Biochemist: Our target is YhcF, a GntR-family DNA-binding transcriptional regulator from Tissierellia. Where does the binder, a nanobody, sit on it?

Target sequence: MDFNEDRPIFLQLAEIFIHELVSGQIKKSEKLPSVREIAKTYKVNPNTVARSIDELVGTGLFEVKRGMGTYVIDDEAIIKEKRRSYIKKRIKTTLEEFENLGIDKSEFINLIMENNNGDNSDSR

Starting nanobody: EVQLVESGGGLVQPGGSLRLSCAASGFLFDFFGMSWVRQAPGKGLEWVSYISYDGDDTNYADSVKGRFTISRDNSKNTLYLQMNSLRAEDTASYYCARGLQRSGRLDVWGQGTLVTVSS

The two are predicted to dock like this:
Amino acid sequence: MDFNEDRPIFLQLAEIFIHELVSGQIKKSEKLPSVREIAKTYKVNPNTVARSIDELVGTGLFEVKRGMGTYVIDDEAIIKEKRRSYIKKRIKTTLEEFENLGIDKSEFINLIMENNNGDNSDSR
Amino acid sequence: EVQLVESGGGLVQPGGSLRLSCAASGFLFDFFGMSWVRQAPGKGLEWVSYISYDGDDTNYADSVKGRFTISRDNSKNTLYLQMNSLRAEDTASYYCARGLQRSGRLDVWGQGTLVTVSS
Repeated sequence: MDFNEDRPIFLQLAEIFIHELVSGQIKKSEKLPSVREIAKTYKVNPNTVARSIDELVGTGLFEVKRGMGTYVIDDEAIIKEKRRSYIKKRIKTTLEEFENLGIDKSEFINLIMENNNGDNSDSR
Repeated sequence: EVQLVESGGGLVQPGGSLRLSCAASGFLFDFFGMSWVRQAPGKGLEWVSYISYDGDDTNYADSVKGRFTISRDNSKNTLYLQMNSLRAEDTASYYCARGLQRSGRLDVWGQGTLVTVSS
């Protein structure tokens, strides 16, 4: 795994686990690998991993169970809400990129609908 | 290295308006609730307002309800406070702060921006 040098490694590592949760690769109540295992897998300092775990716990999506490790919370509703918010942020960022290209929100939505209709029109 | 940088403070007359901004970096901004807290000269900290991670829930101190509006733009990692109908008692240093989601504790603070309301 290659990290971007312009951003803190601990933050990028935290984003990997957030992405795995949002995508469903890890699920509610699932245990994360240990600090040592994560450090080995991603070739990062254990202190960096600990910092990442602190960030993840701070989000409310992960919790540390003393003597047992770090777990995804046992609340599917909260995970679903955070997933939806994360996706909405990605959509808003994408829309801003298209606005920089001269494509506003209404035009973008129309282009999406046009592609779906075109696909349906071609199929018989 | 969580960083919060406030801006938009200044001198304003009673009845005036100001908009404060708080630029966030170094953390997953859209996963944390945020607060504004103020400190009048020689006084203690007074919580002003809270906004949830997604912006759907807001809360205000009674002293500012109806005059202040908290908001956030998660695509720009920025927190805002629109302050209207300003009064002399609103004179304070205003801080933005990150809240831990489970405890609600404010764990990271900005440097503050000074708002002075005087005629």

Structural biologist: On a mostly helical surface that mixes hydrophobic and charged side chains. All the structures and binding outcomes here are computer predictions, not measurements. Each design is built on and compared with the best so far, which I call the template.

Biochemist: Which way does binding move with Phe27 to Arg, in the binder's CDR1?

Structural biologist: Downward, by prediction. Phe27 only grazes the target. Arginine reaches the target's Glu15 but lies near its Arg7, and binder Leu28 loses contact with target Leu11 and Glu55. Charge repulsion and those losses may outweigh the new contacts.

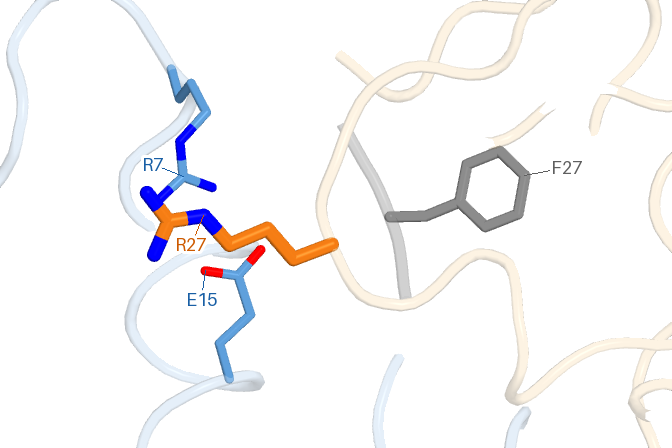
Phe27 to Arg, with the old side chain gray, the new one orange, and target Arg7 and Glu15 blue. Throughout, dashed lines are the polar contacts of just the one model drawn; the discussion ignores those that don't recur across predictions.

Biochemist: Would Phe31 to Leu, also in CDR1, be worth keeping?

Structural biologist: No, predicted binding declines. Phe31 nestles among target Ile18, Thr59, Leu61, Lys82 and Tyr86. Leucine keeps the backbone hydrogen bond to Lys82 but packs against only Ile18 and Thr59, apparently underfilling the pocket.

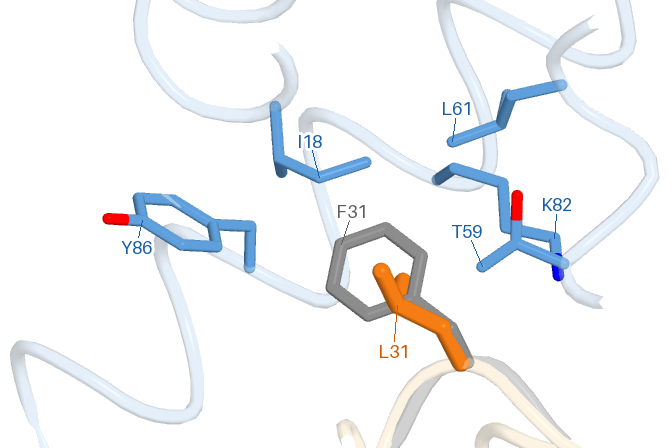
Phe31 to Leu, with target Ile18, Thr59, Leu61, Lys82 and Tyr86.

Biochemist: What does Leu100 to Gly do in CDR3?

Structural biologist: It severely impairs modelled binding, and no reliable pose emerges. Leu100 merely brushes target Gly58, so contacts don't explain this. Glycine may make the loop too flexible.

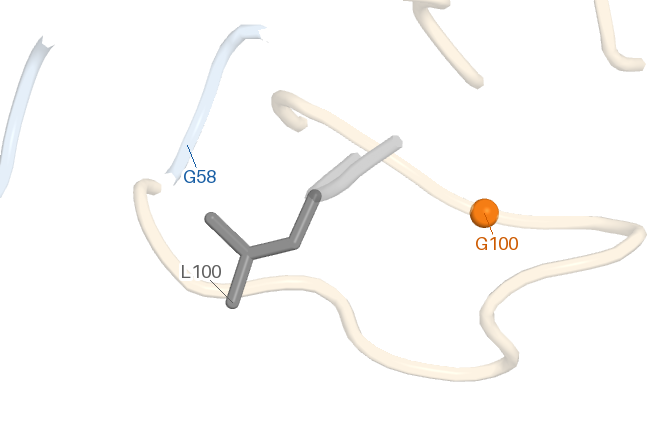
Leu100 to Gly, overlaid on the template's pose beside target Gly58.

Biochemist: What happens if we pair Phe31 to Val with Arg102 to Lys in CDR3?

Structural biologist: Predicted binding gets much weaker, with no dependable placement. Phe31's pocket contacts and Arg102's salt bridge to target Glu63 are both at stake, and this design cannot separate them.

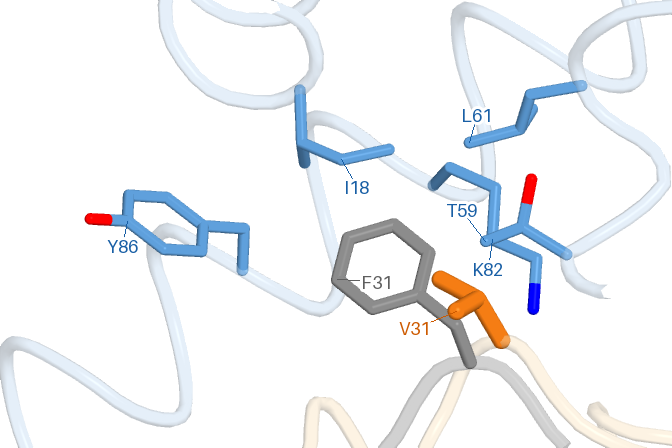
Phe31 to Val, with target Ile18, Thr59, Leu61, Lys82 and Tyr86.

Biochemist: What would you expect from Gln101 to Trp in CDR3?

Structural biologist: Much weaker binding, probably. Gln101 lies against target Thr59 and makes a backbone-to-backbone hydrogen bond with Gly58. The new pose is uncertain, but a bulky indole could obstruct that close approach.

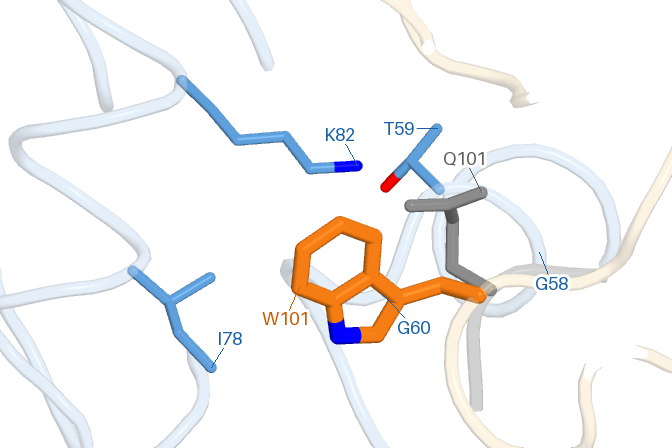
Gln101 to Trp, with target Gly58, Thr59, Gly60 and Lys82.

Biochemist: Which direction does binding take with Leu28 to Trp in CDR1 plus Tyr53 to Trp in CDR2?

Structural biologist: Downward, in the model. Residue 28 trades target Leu11, Glu15, Ile18 and Glu55 for Tyr86, while residue 53 trades Ser85 for Glu81. The binder's framework also loses its links to target Lys92 and Glu96. The larger rings may shift the binder, though neither can be blamed alone.

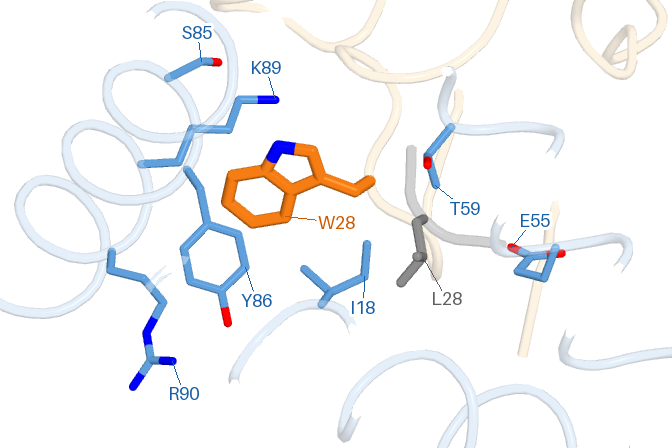
Leu28 to Trp, with target Ile18, Glu55 and Tyr86.

Biochemist: Is Tyr53 to His worth adopting?

Structural biologist: Not especially; predicted binding barely changes, so the template stays. Histidine still rests on target Lys82 and exchanges Ser85 for Glu81, seemingly an even trade.

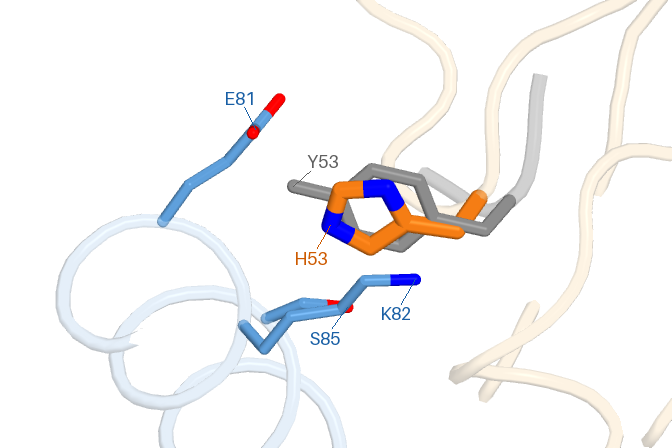
Tyr53 to His, with target Glu81, Lys82 and Ser85.

Biochemist: How does Phe32 to Trp, in CDR1, affect binding?

Structural biologist: It greatly impairs predicted binding, leaving the pose unsettled. Phe32 lies against target Glu55, Gly58 and Thr59, where there may be no room for a double ring.

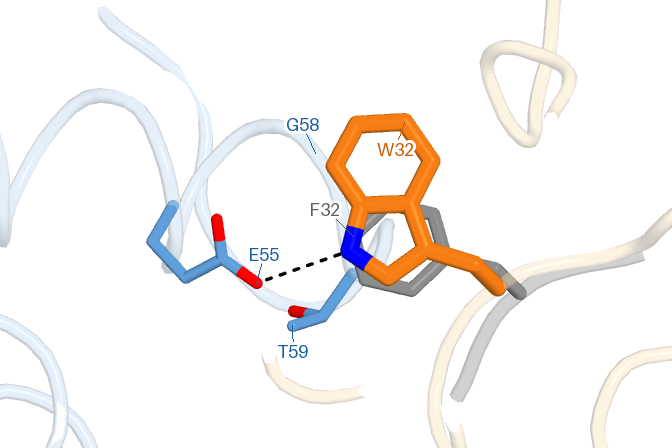
Phe32 to Trp, with target Glu55, Gly58 and Thr59.

Biochemist: And if we go with Leu28 to Pro?

Structural biologist: Computed binding gets far weaker, without a trustworthy pose. Leu28 covers target Leu11 and Ile18, and its backbone hydrogen-bonds to Glu55. Proline lacks an amide hydrogen and restricts the backbone, which could distort CDR1.

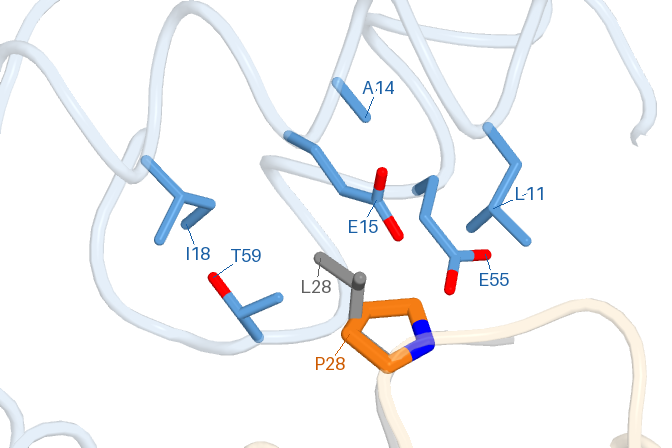
Leu28 to Pro, overlaid on the template's pose with target Leu11, Glu15, Ile18 and Glu55.

Biochemist: What should I expect from Asp30 to Glu in CDR1?

Structural biologist: Expect stronger binding; this becomes the template. The salt bridge to target Lys89 survives, and the backbone gains a hydrogen bond to Ser85. In the binder's framework, Lys76 now pairs with target Glu96, and Asn77 hydrogen-bonds to target Lys89. The longer side chain may let the binder settle differently, although its Leu28 and Phe32 lose contact with target Glu55.

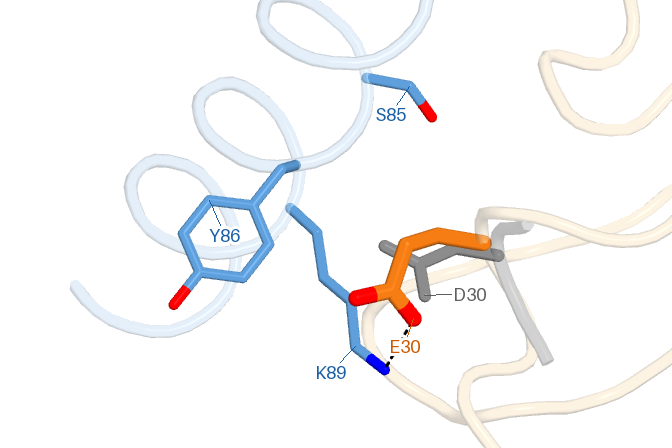
Asp30 to Glu, with target Ser85, Tyr86 and Lys89.

Biochemist: Would you keep Tyr53 to Phe?

Structural biologist: Yes, predicted binding improves, and the replacement joins the template. The ring retains target Lys82 and Ser85 and adds Glu81. Without its hydroxyl, it may sit more comfortably against the carbon portions of those side chains.

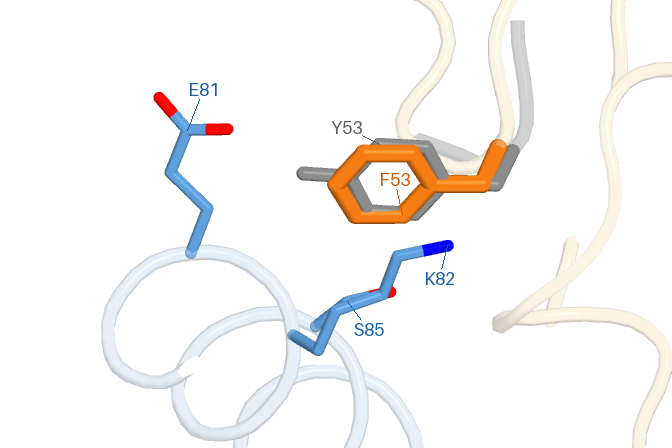
Tyr53 to Phe, with target Glu81, Lys82 and Ser85.

Biochemist: What does Phe31 to Pro do?

Structural biologist: It sharply impairs modelled binding, and no convincing complex forms. Proline cannot supply the ring's pocket contacts and may also disturb the backbone hydrogen bond to target Lys82.

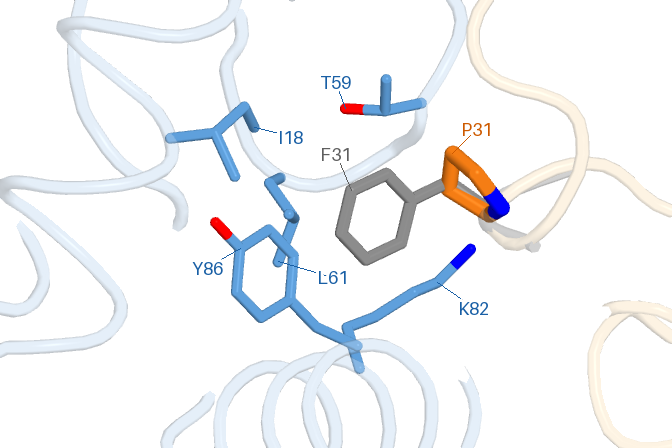
Phe31 to Pro, overlaid on the template's pose with target Ile18, Thr59, Leu61, Lys82 and Tyr86.

Biochemist: What happens with Arg98 to Lys in CDR3?

Structural biologist: Predicted binding gets much weaker. Arginine forms a salt bridge with target Glu55, which lysine hardly reaches. Binder Leu28 regains that glutamate, but binder Gln101 loses target Gly58, Thr59 and Lys82. Arginine's reach and broad charged tip probably help hold CDR3 in place.

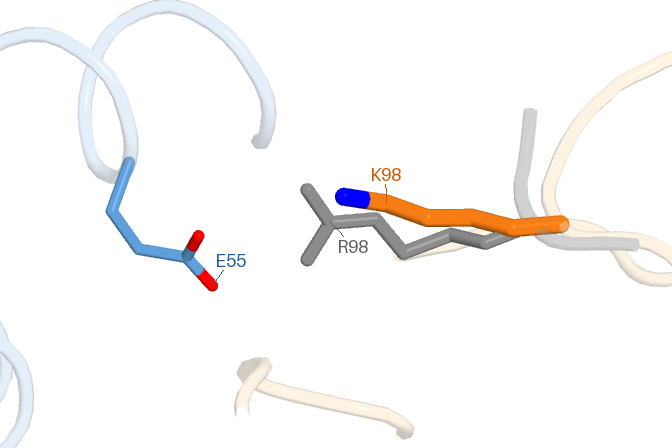
Arg98 to Lys, with target Glu55.

Biochemist: Which way does binding go with Gly26 to Leu and Leu28 to Tyr, both in CDR1?

Structural biologist: Neither way appreciably, by prediction, so the template stands. Residue 26, previously just skimming the target, meets its Pro8. Tyr28 keeps leucine's partners, adds target Tyr86 and hydrogen-bonds to Glu15. The contacts don't explain why these additions bring no gain.

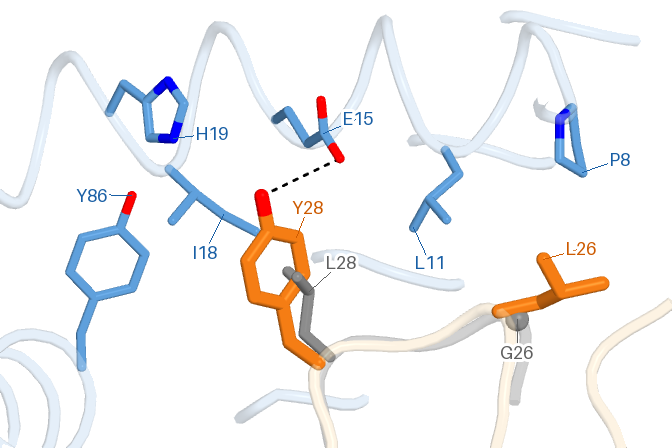
Gly26 to Leu and Leu28 to Tyr, with target Pro8, Leu11, Glu15, Ile18 and Tyr86.

Biochemist: Would Phe31 to Val be worth keeping by itself?

Structural biologist: No, predicted binding declines steeply, with no reliable pose. Valine is probably too short to span the pocket between target Ile18 and Tyr86. This replacement could account for the earlier paired result, leaving the effect of Arg102 to Lys unknown.

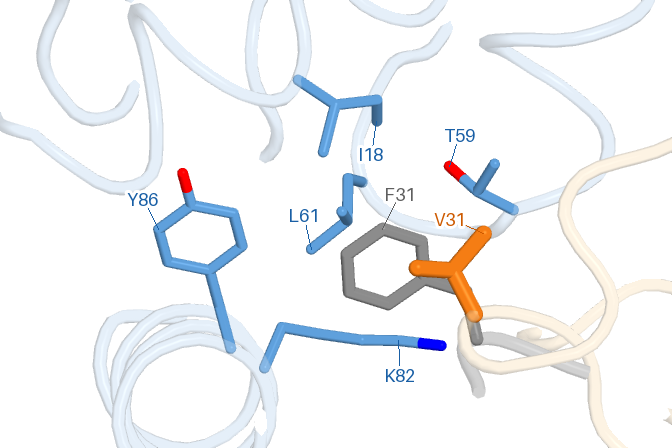
Phe31 to Val, with target Ile18, Thr59, Leu61, Lys82 and Tyr86.

Biochemist: What do Leu28 to Phe and Gln101 to Ser do together?

Structural biologist: They enhance predicted binding, and both enter the template. Phe28 keeps target Leu11, Glu15 and Ile18 and adds Ala14. Ser101 gives up glutamine's packing but preserves the hydrogen bonds to target Gly58 and Lys82, adding others to the backbone of Gly58 and Thr59. Fuller hydrophobic coverage and a closer polar fit are both plausible, but I can't divide the credit.

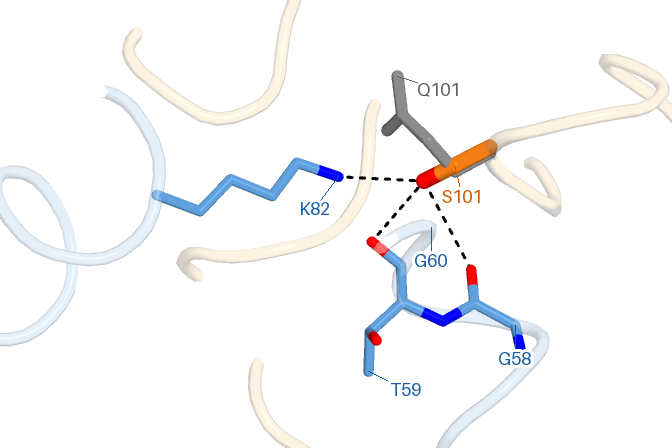
Gln101 to Ser, with target Gly58, Thr59, Gly60 and Lys82.

Biochemist: What would you expect from Leu100 to Glu?

Structural biologist: Expect roughly unchanged binding, so leucine stays. Either residue only grazes target Gly58. That fits the idea that glycine's effect here comes from backbone flexibility.

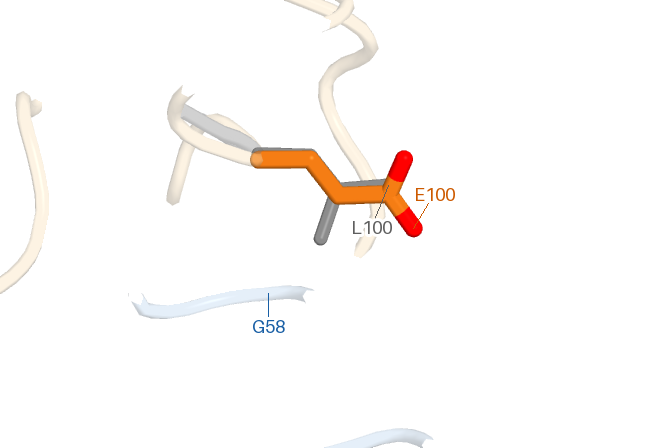
Leu100 to Glu, with target Gly58.

Biochemist: In which direction does Phe31 to Tyr move binding?

Structural biologist: Far downward, in the prediction, and the pose becomes uncertain. The pocket lined by target Ile18, Leu61 and Tyr86 may lack the space or a hydrogen-bond partner for the added hydroxyl.

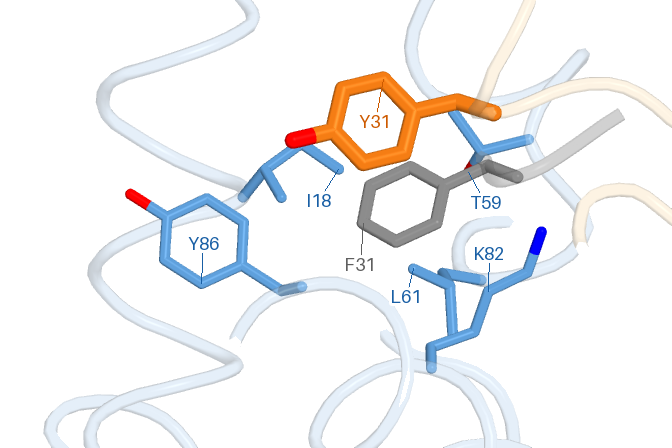
Phe31 to Tyr, with target Ile18, Thr59, Leu61, Lys82 and Tyr86.

Biochemist: Which design is best overall?

Structural biologist: The one carrying Leu28 to Phe, Asp30 to Glu, Tyr53 to Phe and Gln101 to Ser. Its predicted binding is far better than the starting nanobody's, and its interface is modelled with confidence.

Final sequence: EVQLVESGGGLVQPGGSLRLSCAASGFFFEFFGMSWVRQAPGKGLEWVSYISFDGDDTNYADSVKGRFTISRDNSKNTLYLQMNSLRAEDTASYYCARGLSRSGRLDVWGQGTLVTVSS

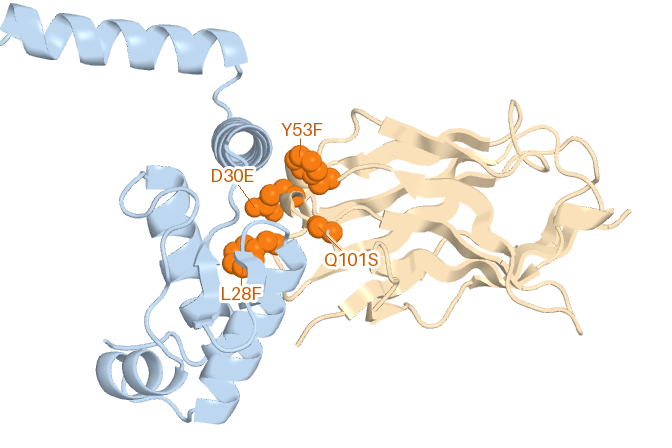
The final complex, with the target pale blue, the binder pale orange and the replaced side chains as orange spheres.

Biochemist: So what does this target want from a binder?

Structural biologist: The predictions favor closely fitted aromatic rings surrounded by polar contacts. Binder position 31 wants phenylalanine, with leucine, valine, proline and tyrosine all falling short. Phenylalanine also suits 32 and 53, and Phe28 is favored together with a small hydrogen-bonding serine at 101. Around these, the favored design pairs binder Arg98 with target Glu55 and binder Glu30 with target Lys89, while its framework engages target Lys92 and Glu96.

The predictions argue against tryptophan at 32 or 101, proline at 28, glycine at 100 and lysine at 98. At positions 31 and 98 especially, keeping the hydrophobicity or charge is not enough; the side chain's shape appears to matter too.